Student: The target is a periplasmic protein from Neisseria sp. 3986, possibly just one domain of it, and the binder is a nanobody.

Target sequence: MKKTFTALLISAAAASPLAMAKDVNIAENTSGLPAAQVENIARAAMALGAKEPLVIQKSADGVRISGSDSAVCQVKLSQDANPKILNVSCKK

Starting nanobody: EVQLVESGGGLVQAGGFLRLSCELRGSTFSNDVSAWFRQAPGKEREFVAGMGDETHYAEFVKGRFTISRDNAKSTVYLQMSSLKPEDTAIYFCARFELEAELNSLSPLLYWGRGTQVTVSS

Here is the predicted structure of the unmutated complex.
């Protein structure tokens, strides 16, 4: 069973497509969330310095993301059908 | 259109000081995570500093750089001191919009175009 996330290619007119085309290396995802949502959530944790590979687990009110650098981020999600990221809090 | 506009880069001697600025234009965010990354020639982009509820610094810059923000101006700063030649890089601002829908077609992570910092010996 493959554990390495395949590169996501997103076409857009700005330099952002090159940055978003880079693979988000998720070693494990047990959250049950769709891949596209997980990638956005992962990028939120990476914006606070979490380093790949990432491990993503379901938590009581969202997900818990563990980076290779011992960073642990809690991502709080809204509880509706179209969830939003309400908060990201990271500790080492 | 959402834009992040960096400024404050330039050429400075080792031991010098710079303050980088990152202004959000074209929208307002209810909340965000703000960060600075850098990329030196031939290297991957690397985390420098981040600010959500708490601040975070890469080990290599701790003690020399300070991230801060002015919400009234929608601006994030990186105060750089004791600069070294190895700090030479393009510095990028990144801001992740909070309280936006995950299923939106709009990106949630925004990047500026970068500002060059060059530290001479």
């Amino acid at each position: 069973m493959k554990k390495t996330f395949t590169a996501l290619l997103i076409s857009a007119a700005a330099a952002s497509p090159l940055a978003m085309a880079k693979d988000v290396n998720i070693a494990e995802n047990t959250s049950g969330l769709p891949a596209a949502q997980v990638e956005n959530i992962a990028r939120a944790a990476m914006a606070l310095g979490a380093k790949e590979p990432l491990v993503i687990q379901k938590s009581a009110d969202g997900v818990r993301i563990s980076g290779s650098d011992s960073a642990v981020c809690q991502v709080k999600l809204s509880q509706d059908a179209n969830p939003k990221i309400l908060n990201v809090s990271c500790k080492k | 259109e959402v834009q992040l506009v960096e400024s404050g880069g330039g050429l400075v001697q080792a031991g010098g000081f710079l303050r980088l600025s990152c202004e959000l234009r074209g929208s307002t965010f209810s909340n965000d995570v703000s960060a600075w990354f850098r990329q030196a020639p031939g290297k991957e982009r690397e985390f420098v500093a981040g600010m959500g509820d708490e601040t975070h610094y890469a080990e290599f810059v701790k003690g020399r750089f300070t991230i801060s923000r002015d919400n009234a101006k929608s601006t994030v700063y990186l105060q750089m001191s004791s600069l070294k030649p190895e700090d030479t890089a393009i510095y990028f601002c990144a801001r992740f919009e909070l309280e936006a829908e995950l299923n939106s077609l709009s990106p949630l992570l925004y990047w500026g175009r970068g500002t060059q910092v060059t530290v001479s010996s």

How does this design sit on the target?

Tutor: The structures, and every verdict on whether an edit strengthens, weakens or maintains binding, come from computation rather than measurement. Residues are numbered sequentially along each chain, not by an antibody scheme.

The binder's CDR3 loop spans a helix and a strand of the target. Its Phe96 rests against target Asn40, Arg43, Ala44 and Ile85, while its Glu99 and Leu102 make backbone hydrogen bonds to target Ile85 and Pro83, respectively. Binder Val33, Phe37, Phe47 and His56 gather around the target's helical Ala47 and Leu48, and Asp53 in CDR2 hydrogen-bonds to target Asn87. Each variant is compared with the template, meaning the best design so far.

Student: What does Glu101Ala do in CDR3?

Tutor: Predicted affinity is about the same, so the template stays. The glutamate lies against target Asn82 and Lys84, whereas alanine only grazes Pro83 and Lys84. Binder His56 gains a hydrogen bond to the backbone of target Cys90. The glutamate seems dispensable, despite having a lysine nearby.

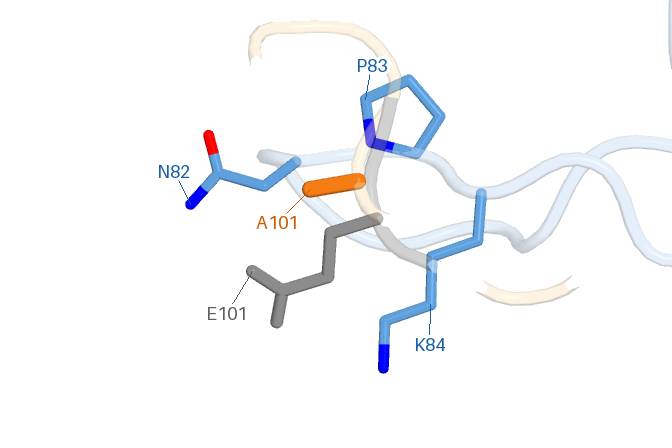
Glu101Ala beside target Asn82, Pro83 and Lys84, with the old side chain gray, the new one orange and target residues blue. These views use one predicted model apiece and draw its polar contacts as dashes; the discussion ignores those that don't recur across predictions.

Student: And Glu99Phe, in the same loop?

Tutor: It is disfavored by the calculation. The backbone hydrogen bond to target Ile85 survives, and the ring adds contact with target Leu86. The contacts don't explain the setback, but they show that touching more of the target need not improve a design.

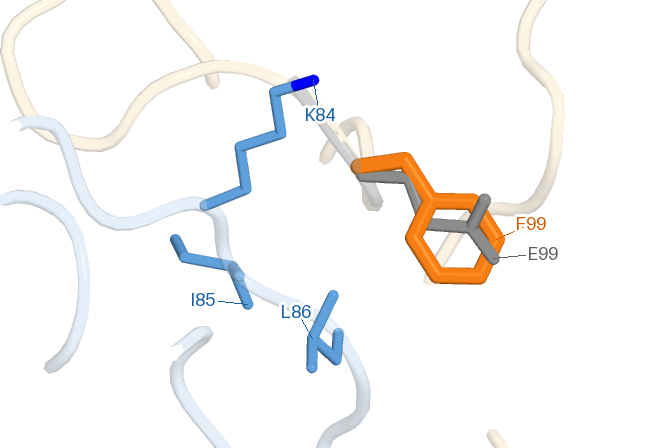
Glu99Phe with target Lys84, Ile85 and Leu86.

Student: What about Gly52Asn in CDR2?

Tutor: That is expected to help, and it enters the template. Glycine hardly reaches target Leu48. Asparagine settles against it and hydrogen-bonds to the backbone of target Val88, although binder Asp53 loses its bond to target Asn87. A short amide probably suits this spot because it can satisfy an exposed backbone group on the strand.

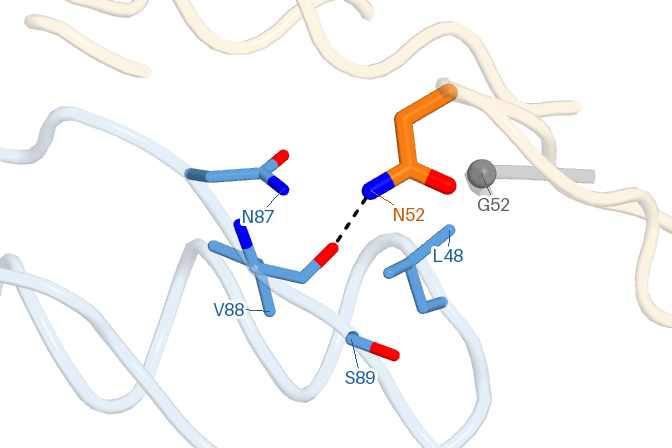
Gly52Asn near target Leu48, Asn87, Val88 and Ser89.

Student: How does Leu102Met fare in CDR3?

Tutor: The calculation finds little difference, and leucine stays. Both side chains nestle among target Gln37, Ile41, Pro83 and Ile85. Methionine also reaches target Leu77, and its backbone bonds to target Asn40 in place of Pro83. Either nonpolar residue appears adequate here.

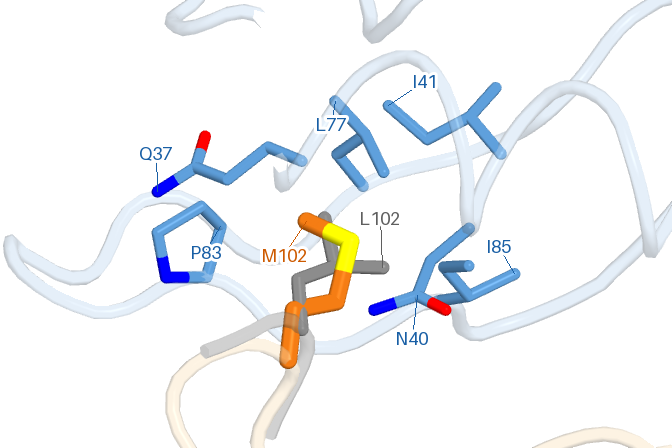
Leu102Met among target Gln37, Asn40, Ile41, Leu77, Pro83 and Ile85.

Student: What happens with Ala35Val in CDR1?

Tutor: Predicted affinity is much lower. Alanine sits against target Ala47, but with valine the binder shifts, and the new residue only skims Ala47 and Leu48. Binder Val33, Phe47 and Asn52 lose contacts in that region, though CDR3 gains some along the strand. There may be too little room for a branched side chain.

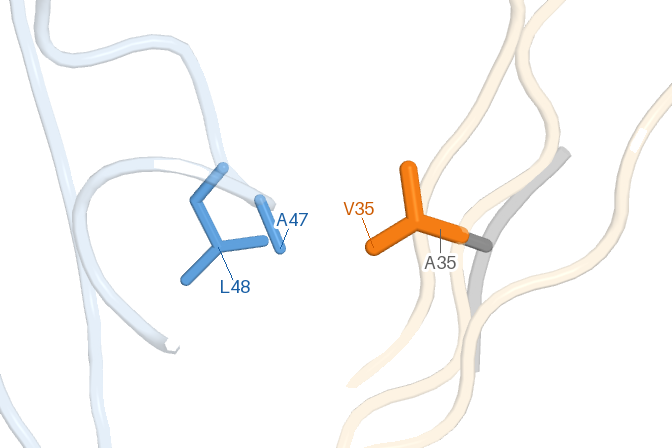
Ala35Val near target Ala47 and Leu48, with the old binder laid onto the new pose.

Student: And Leu98Ala in CDR3?

Tutor: It is expected to hurt. Leucine leans on target Ile85, which alanine scarcely reaches, and the backbone hydrogen bond between binder Glu99 and that isoleucine disappears. The larger side chain may help hold the loop in line with the target strand.

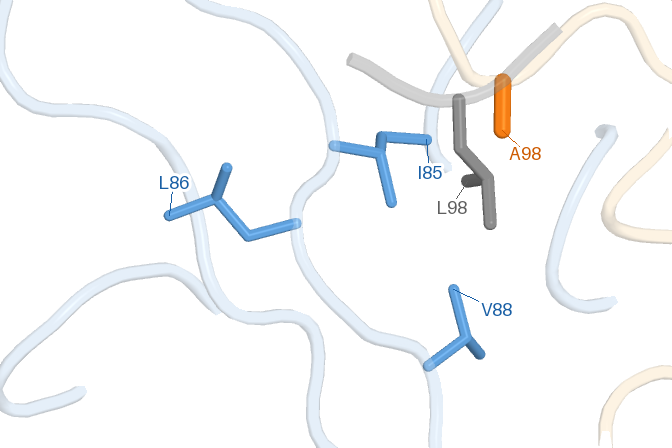
Leu98Ala with target Ile85, Leu86 and Val88.

Student: What does Ala35Gln give?

Tutor: Lower predicted affinity, so alanine remains. Glutamine still meets target Ala47, but binder Phe37 loses that residue and binder Leu109 loses target Arg43. New hydrogen bonds from binder Glu54 to target Ser89 and Cys90 apparently don't compensate. Together with valine, this suggests that position 35 is best kept small.

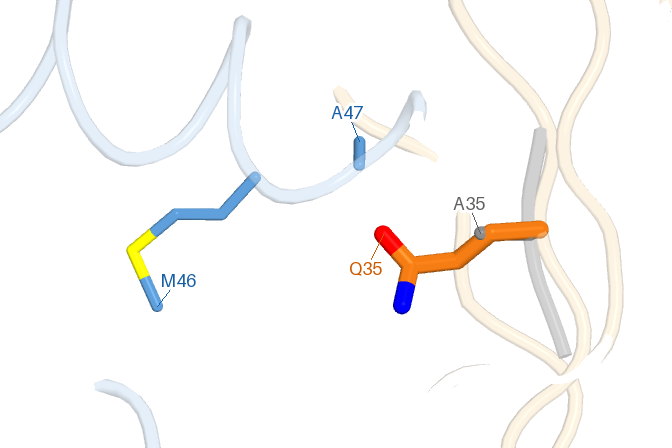
Ala35Gln beside target Met46 and Ala47.

Student: How about Phe96Pro in CDR3?

Tutor: The calculation strongly disfavors it. Phenylalanine bridges the target's helix and its strand residue Ile85, and with proline the binder cannot be placed reliably at all. Losing the broad aromatic surface, constraining the backbone, or both could be responsible.

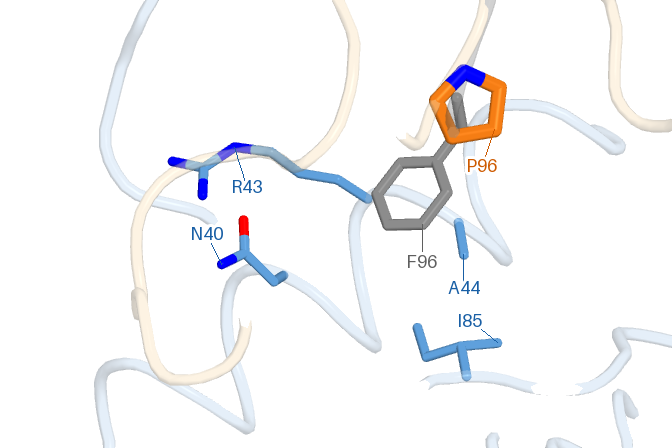
Phe96Pro laid onto the earlier design's pose, with target Asn40, Arg43, Ala44 and Ile85.

Student: What comes of Val33Ile in CDR1?

Tutor: Predicted affinity is higher, and the edit is carried forward. Isoleucine keeps valine's contacts with target Ala47 and Leu48 and extends to Ala44 and Val88. The extra carbon plausibly fills nonpolar space between helix and strand.

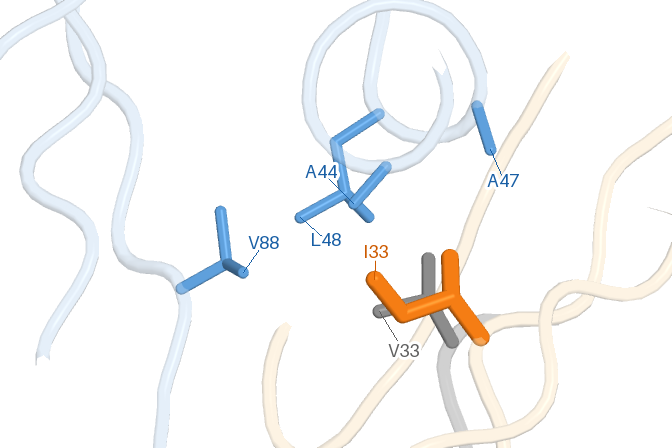
Val33Ile among target Ala44, Ala47, Leu48 and Val88.

Student: And Ala100Val/Leu102Ala/Pro107Asp, all in CDR3?

Tutor: This variant is favored by the calculation, and all three edits join the template. Binder Val100 makes a backbone hydrogen bond to target Ile85, which alanine only brushed. Binder Ala102 keeps most of leucine's partners and adds a backbone bond to target Asn40. Where proline made only glancing contact, binder Asp107 meets target Ala21 and forms a salt bridge with target Arg43.

Elsewhere, binder Asn52, Asp53 and Leu98 engage target Asn87, while binder Ile33 loses target Ala44, and binder Ala35 and Phe37 lose target Ala47. Charge pairing and better strand pairing are both plausible reasons for the gain, but no edit can be credited alone.

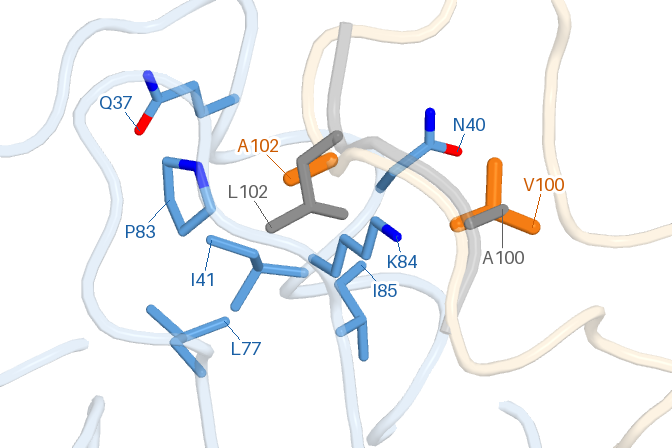
Leu102Ala and Ala100Val with target Gln37, Asn40, Ile41, Leu77, Pro83, Lys84 and Ile85.

Student: What does Leu109Arg do, further along CDR3?

Tutor: It is expected to hurt badly. Leucine lies alongside target Arg43, and arginine keeps that contact while bringing two positive charges close together. Repulsion is the likely cost. Binder Asn52 and Asp53 also lose their hydrogen bonds to target Asn87.

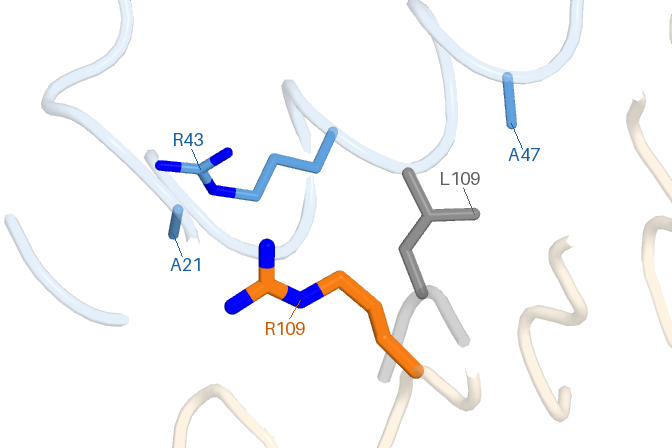
Leu109Arg near target Ala21, Arg43 and Ala47.

Student: How does Asp53Tyr/Phe96Tyr/Leu108His compare?

Tutor: Its predicted affinity is lower than the template's. Binder Tyr53 touches target Asn87 without aspartate's hydrogen bond. Binder Tyr96 keeps the ring's contacts and adds a bond to the backbone of target Asn40, while binder His108 stays against Asn40 but lacks leucine's backbone bond to it. The lost bonds may outweigh the new one, though the edits can't be separated.

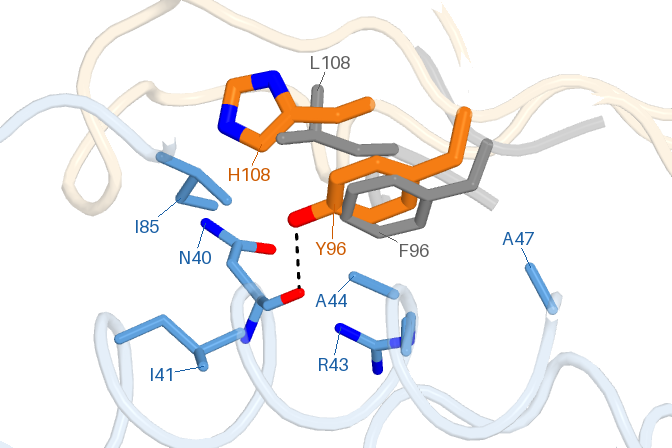
Phe96Tyr and Leu108His with target Asn40, Ile41, Arg43, Ala44, Ala47 and Ile85.

Student: What about Asn52Met/Glu54Tyr/Leu108Ser?

Tutor: It is heavily disfavored by the calculation. Methionine touches target Asn87 and Val88 without asparagine's hydrogen bonds, and binder Asp53 loses its bond to Asn87 too. Tyrosine finds no steady partner where glutamate had little contact anyway. Serine trades leucine's packing against target Asn40 for an additional hydrogen bond. Disrupting the polar contacts of CDR2 is one possible cause among these changes.

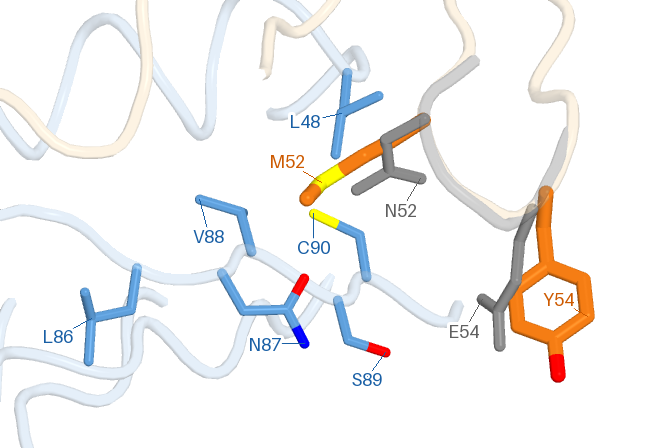
Asn52Met and Glu54Tyr with target Leu48 and the strand from Leu86 to Cys90.

Student: And Ile33Arg/Gly50Met/Ser106Leu, one in each CDR?

Tutor: Predicted affinity is far lower. In the template, Ile33 occupies a nonpolar patch, Gly50 lies just within reach of target Leu48, and the backbone of binder Ser106 bonds to target Asn40. The variant has no trustworthy placement, so buried charge or crowding is only a guess.

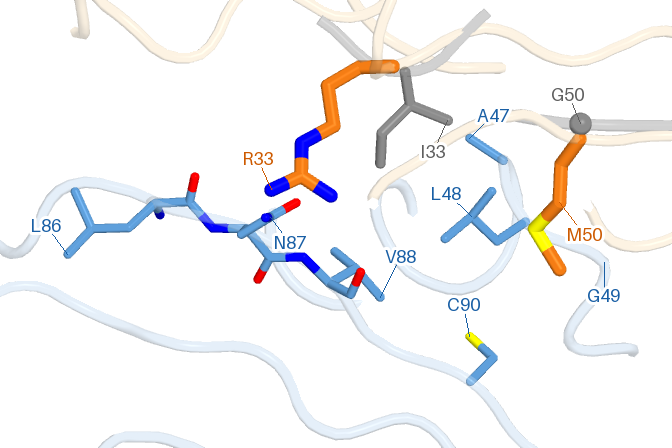
Ile33Arg and Gly50Met laid onto the earlier design's pose, near target Ala47, Leu48, Gly49 and Val88.

Student: What happens with Phe96Arg/Ser104Tyr/Leu108Glu in CDR3?

Tutor: The combination is expected to hurt greatly. The binder adopts a different pose, with its Arg96 leaving phenylalanine's site to touch target Cys90 and bond to the backbone of target Leu48. Binder Ser104 grazed target Asn40 and binder Leu108 held it, but neither replacement has a lasting contact. The blame can't be divided from this variant.

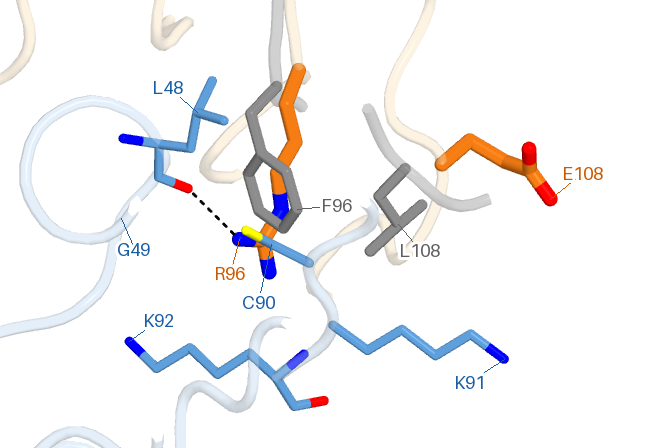
Phe96Arg and Leu108Glu near target Leu48, Gly49, Cys90, Lys91 and Lys92, with the old binder laid onto the new pose.

Student: And Phe96Lys on its own?

Tutor: The calculation strongly disfavors it. The pose again changes, and lysine bonds to the backbone of target Leu48, giving up all of phenylalanine's contacts. With the other variants at this position, that suggests the site needs a large, uncharged ring. A positive charge beside target Arg43 may be an added penalty.

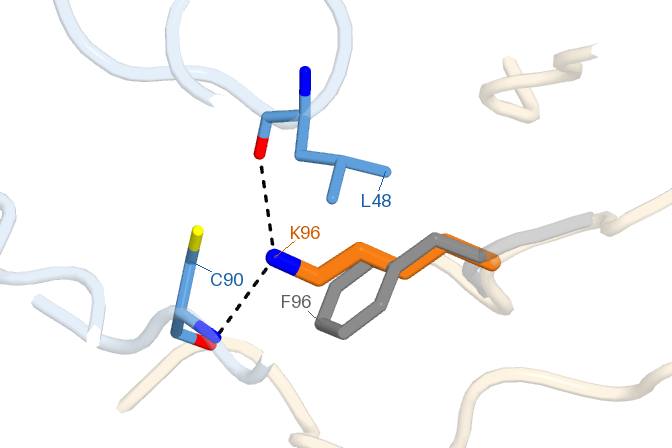
Phe96Lys near target Leu48 and Cys90, with the old binder laid onto the new pose.

Student: How does Leu108Ile do?

Tutor: It lowers predicted affinity. Isoleucine still rests on target Asn40, but the backbone hydrogen bond to it is gone. Binder Asn52, Asp53 and Leu98 also let go of target Asn87, while contacts with target Ala44 and Ala47 return. Branching closer to the backbone may alter how the loop sits.

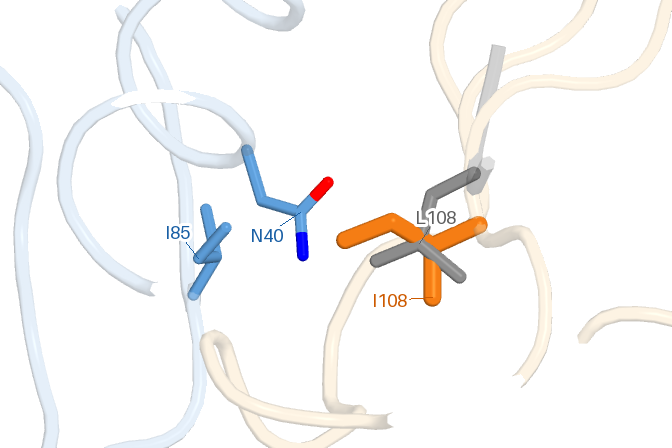
Leu108Ile with target Asn40 and Ile85.

Student: What about Asn52Arg/His56Glu/Glu99Leu?

Tutor: It is expected to hurt severely. The edits replace the amide that bonds to target Asn87 and Val88, the histidine against target Leu48 and Cys90, and a residue whose backbone pairs with target Ile85. No dependable pose emerges, so there are no new contacts to show which edit matters most.

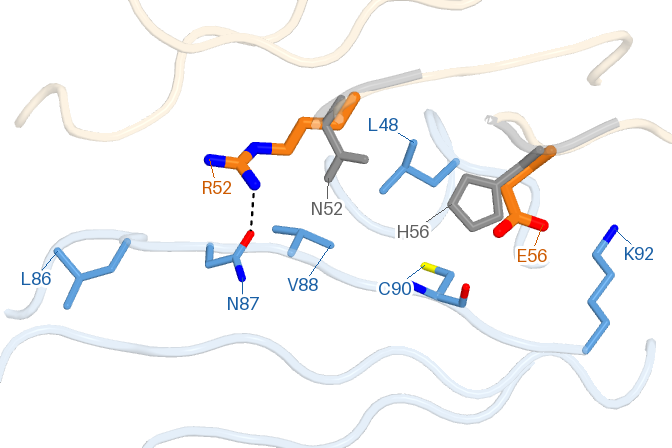
Asn52Arg and His56Glu with target Leu48, Leu86, Asn87, Val88, Cys90 and Lys92.

Student: Which design comes out best overall?

Tutor: The one carrying Val33Ile/Gly52Asn/Ala100Val/Leu102Ala/Pro107Asp. The calculation favors it over the start by a large margin, and its interface is predicted with confidence.

Final sequence: EVQLVESGGGLVQAGGFLRLSCELRGSTFSNDISAWFRQAPGKEREFVAGMNDETHYAEFVKGRFTISRDNAKSTVYLQMSSLKPEDTAIYFCARFELEVEANSLSDLLYWGRGTQVTVSS

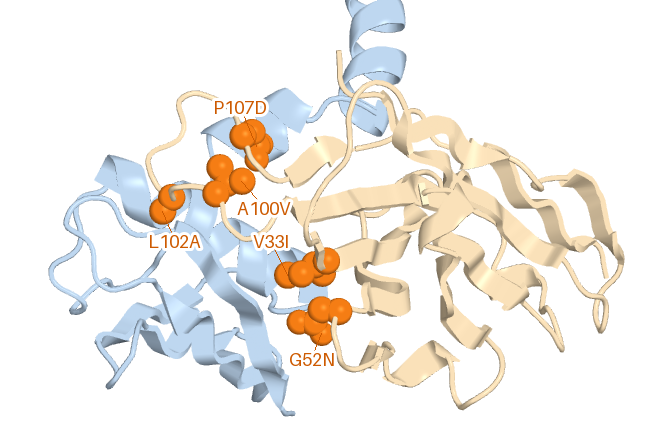
The whole final complex, with the target pale blue, the binder pale orange and side chains that differ from the start as orange spheres.

Student: So what does this target want from a binder?

Tutor: The predictions favor nonpolar cover across its helix and strand: phenylalanine at binder position 96, isoleucine at 33, and leucines at 98, 108 and 109. Along the strand they favor hydrogen bonds, from binder Asn52 and Asp53 to the target's Asn87 and Val88 region, and from the backbone of binder residues 99 and 100 to target Ile85. The CDR3 backbone also holds target Asn40. An acidic residue at binder 107 appears to suit target Arg43, though the evidence comes from a combined variant. Binder positions 101 and 102 are more forgiving.

The predictions argue against enlarging binder Ala35, shortening Leu98, or putting phenylalanine at 99, isoleucine at 108 or proline at 96. They also strongly disfavor positive charge at binder 96 or 109, both of which face target Arg43.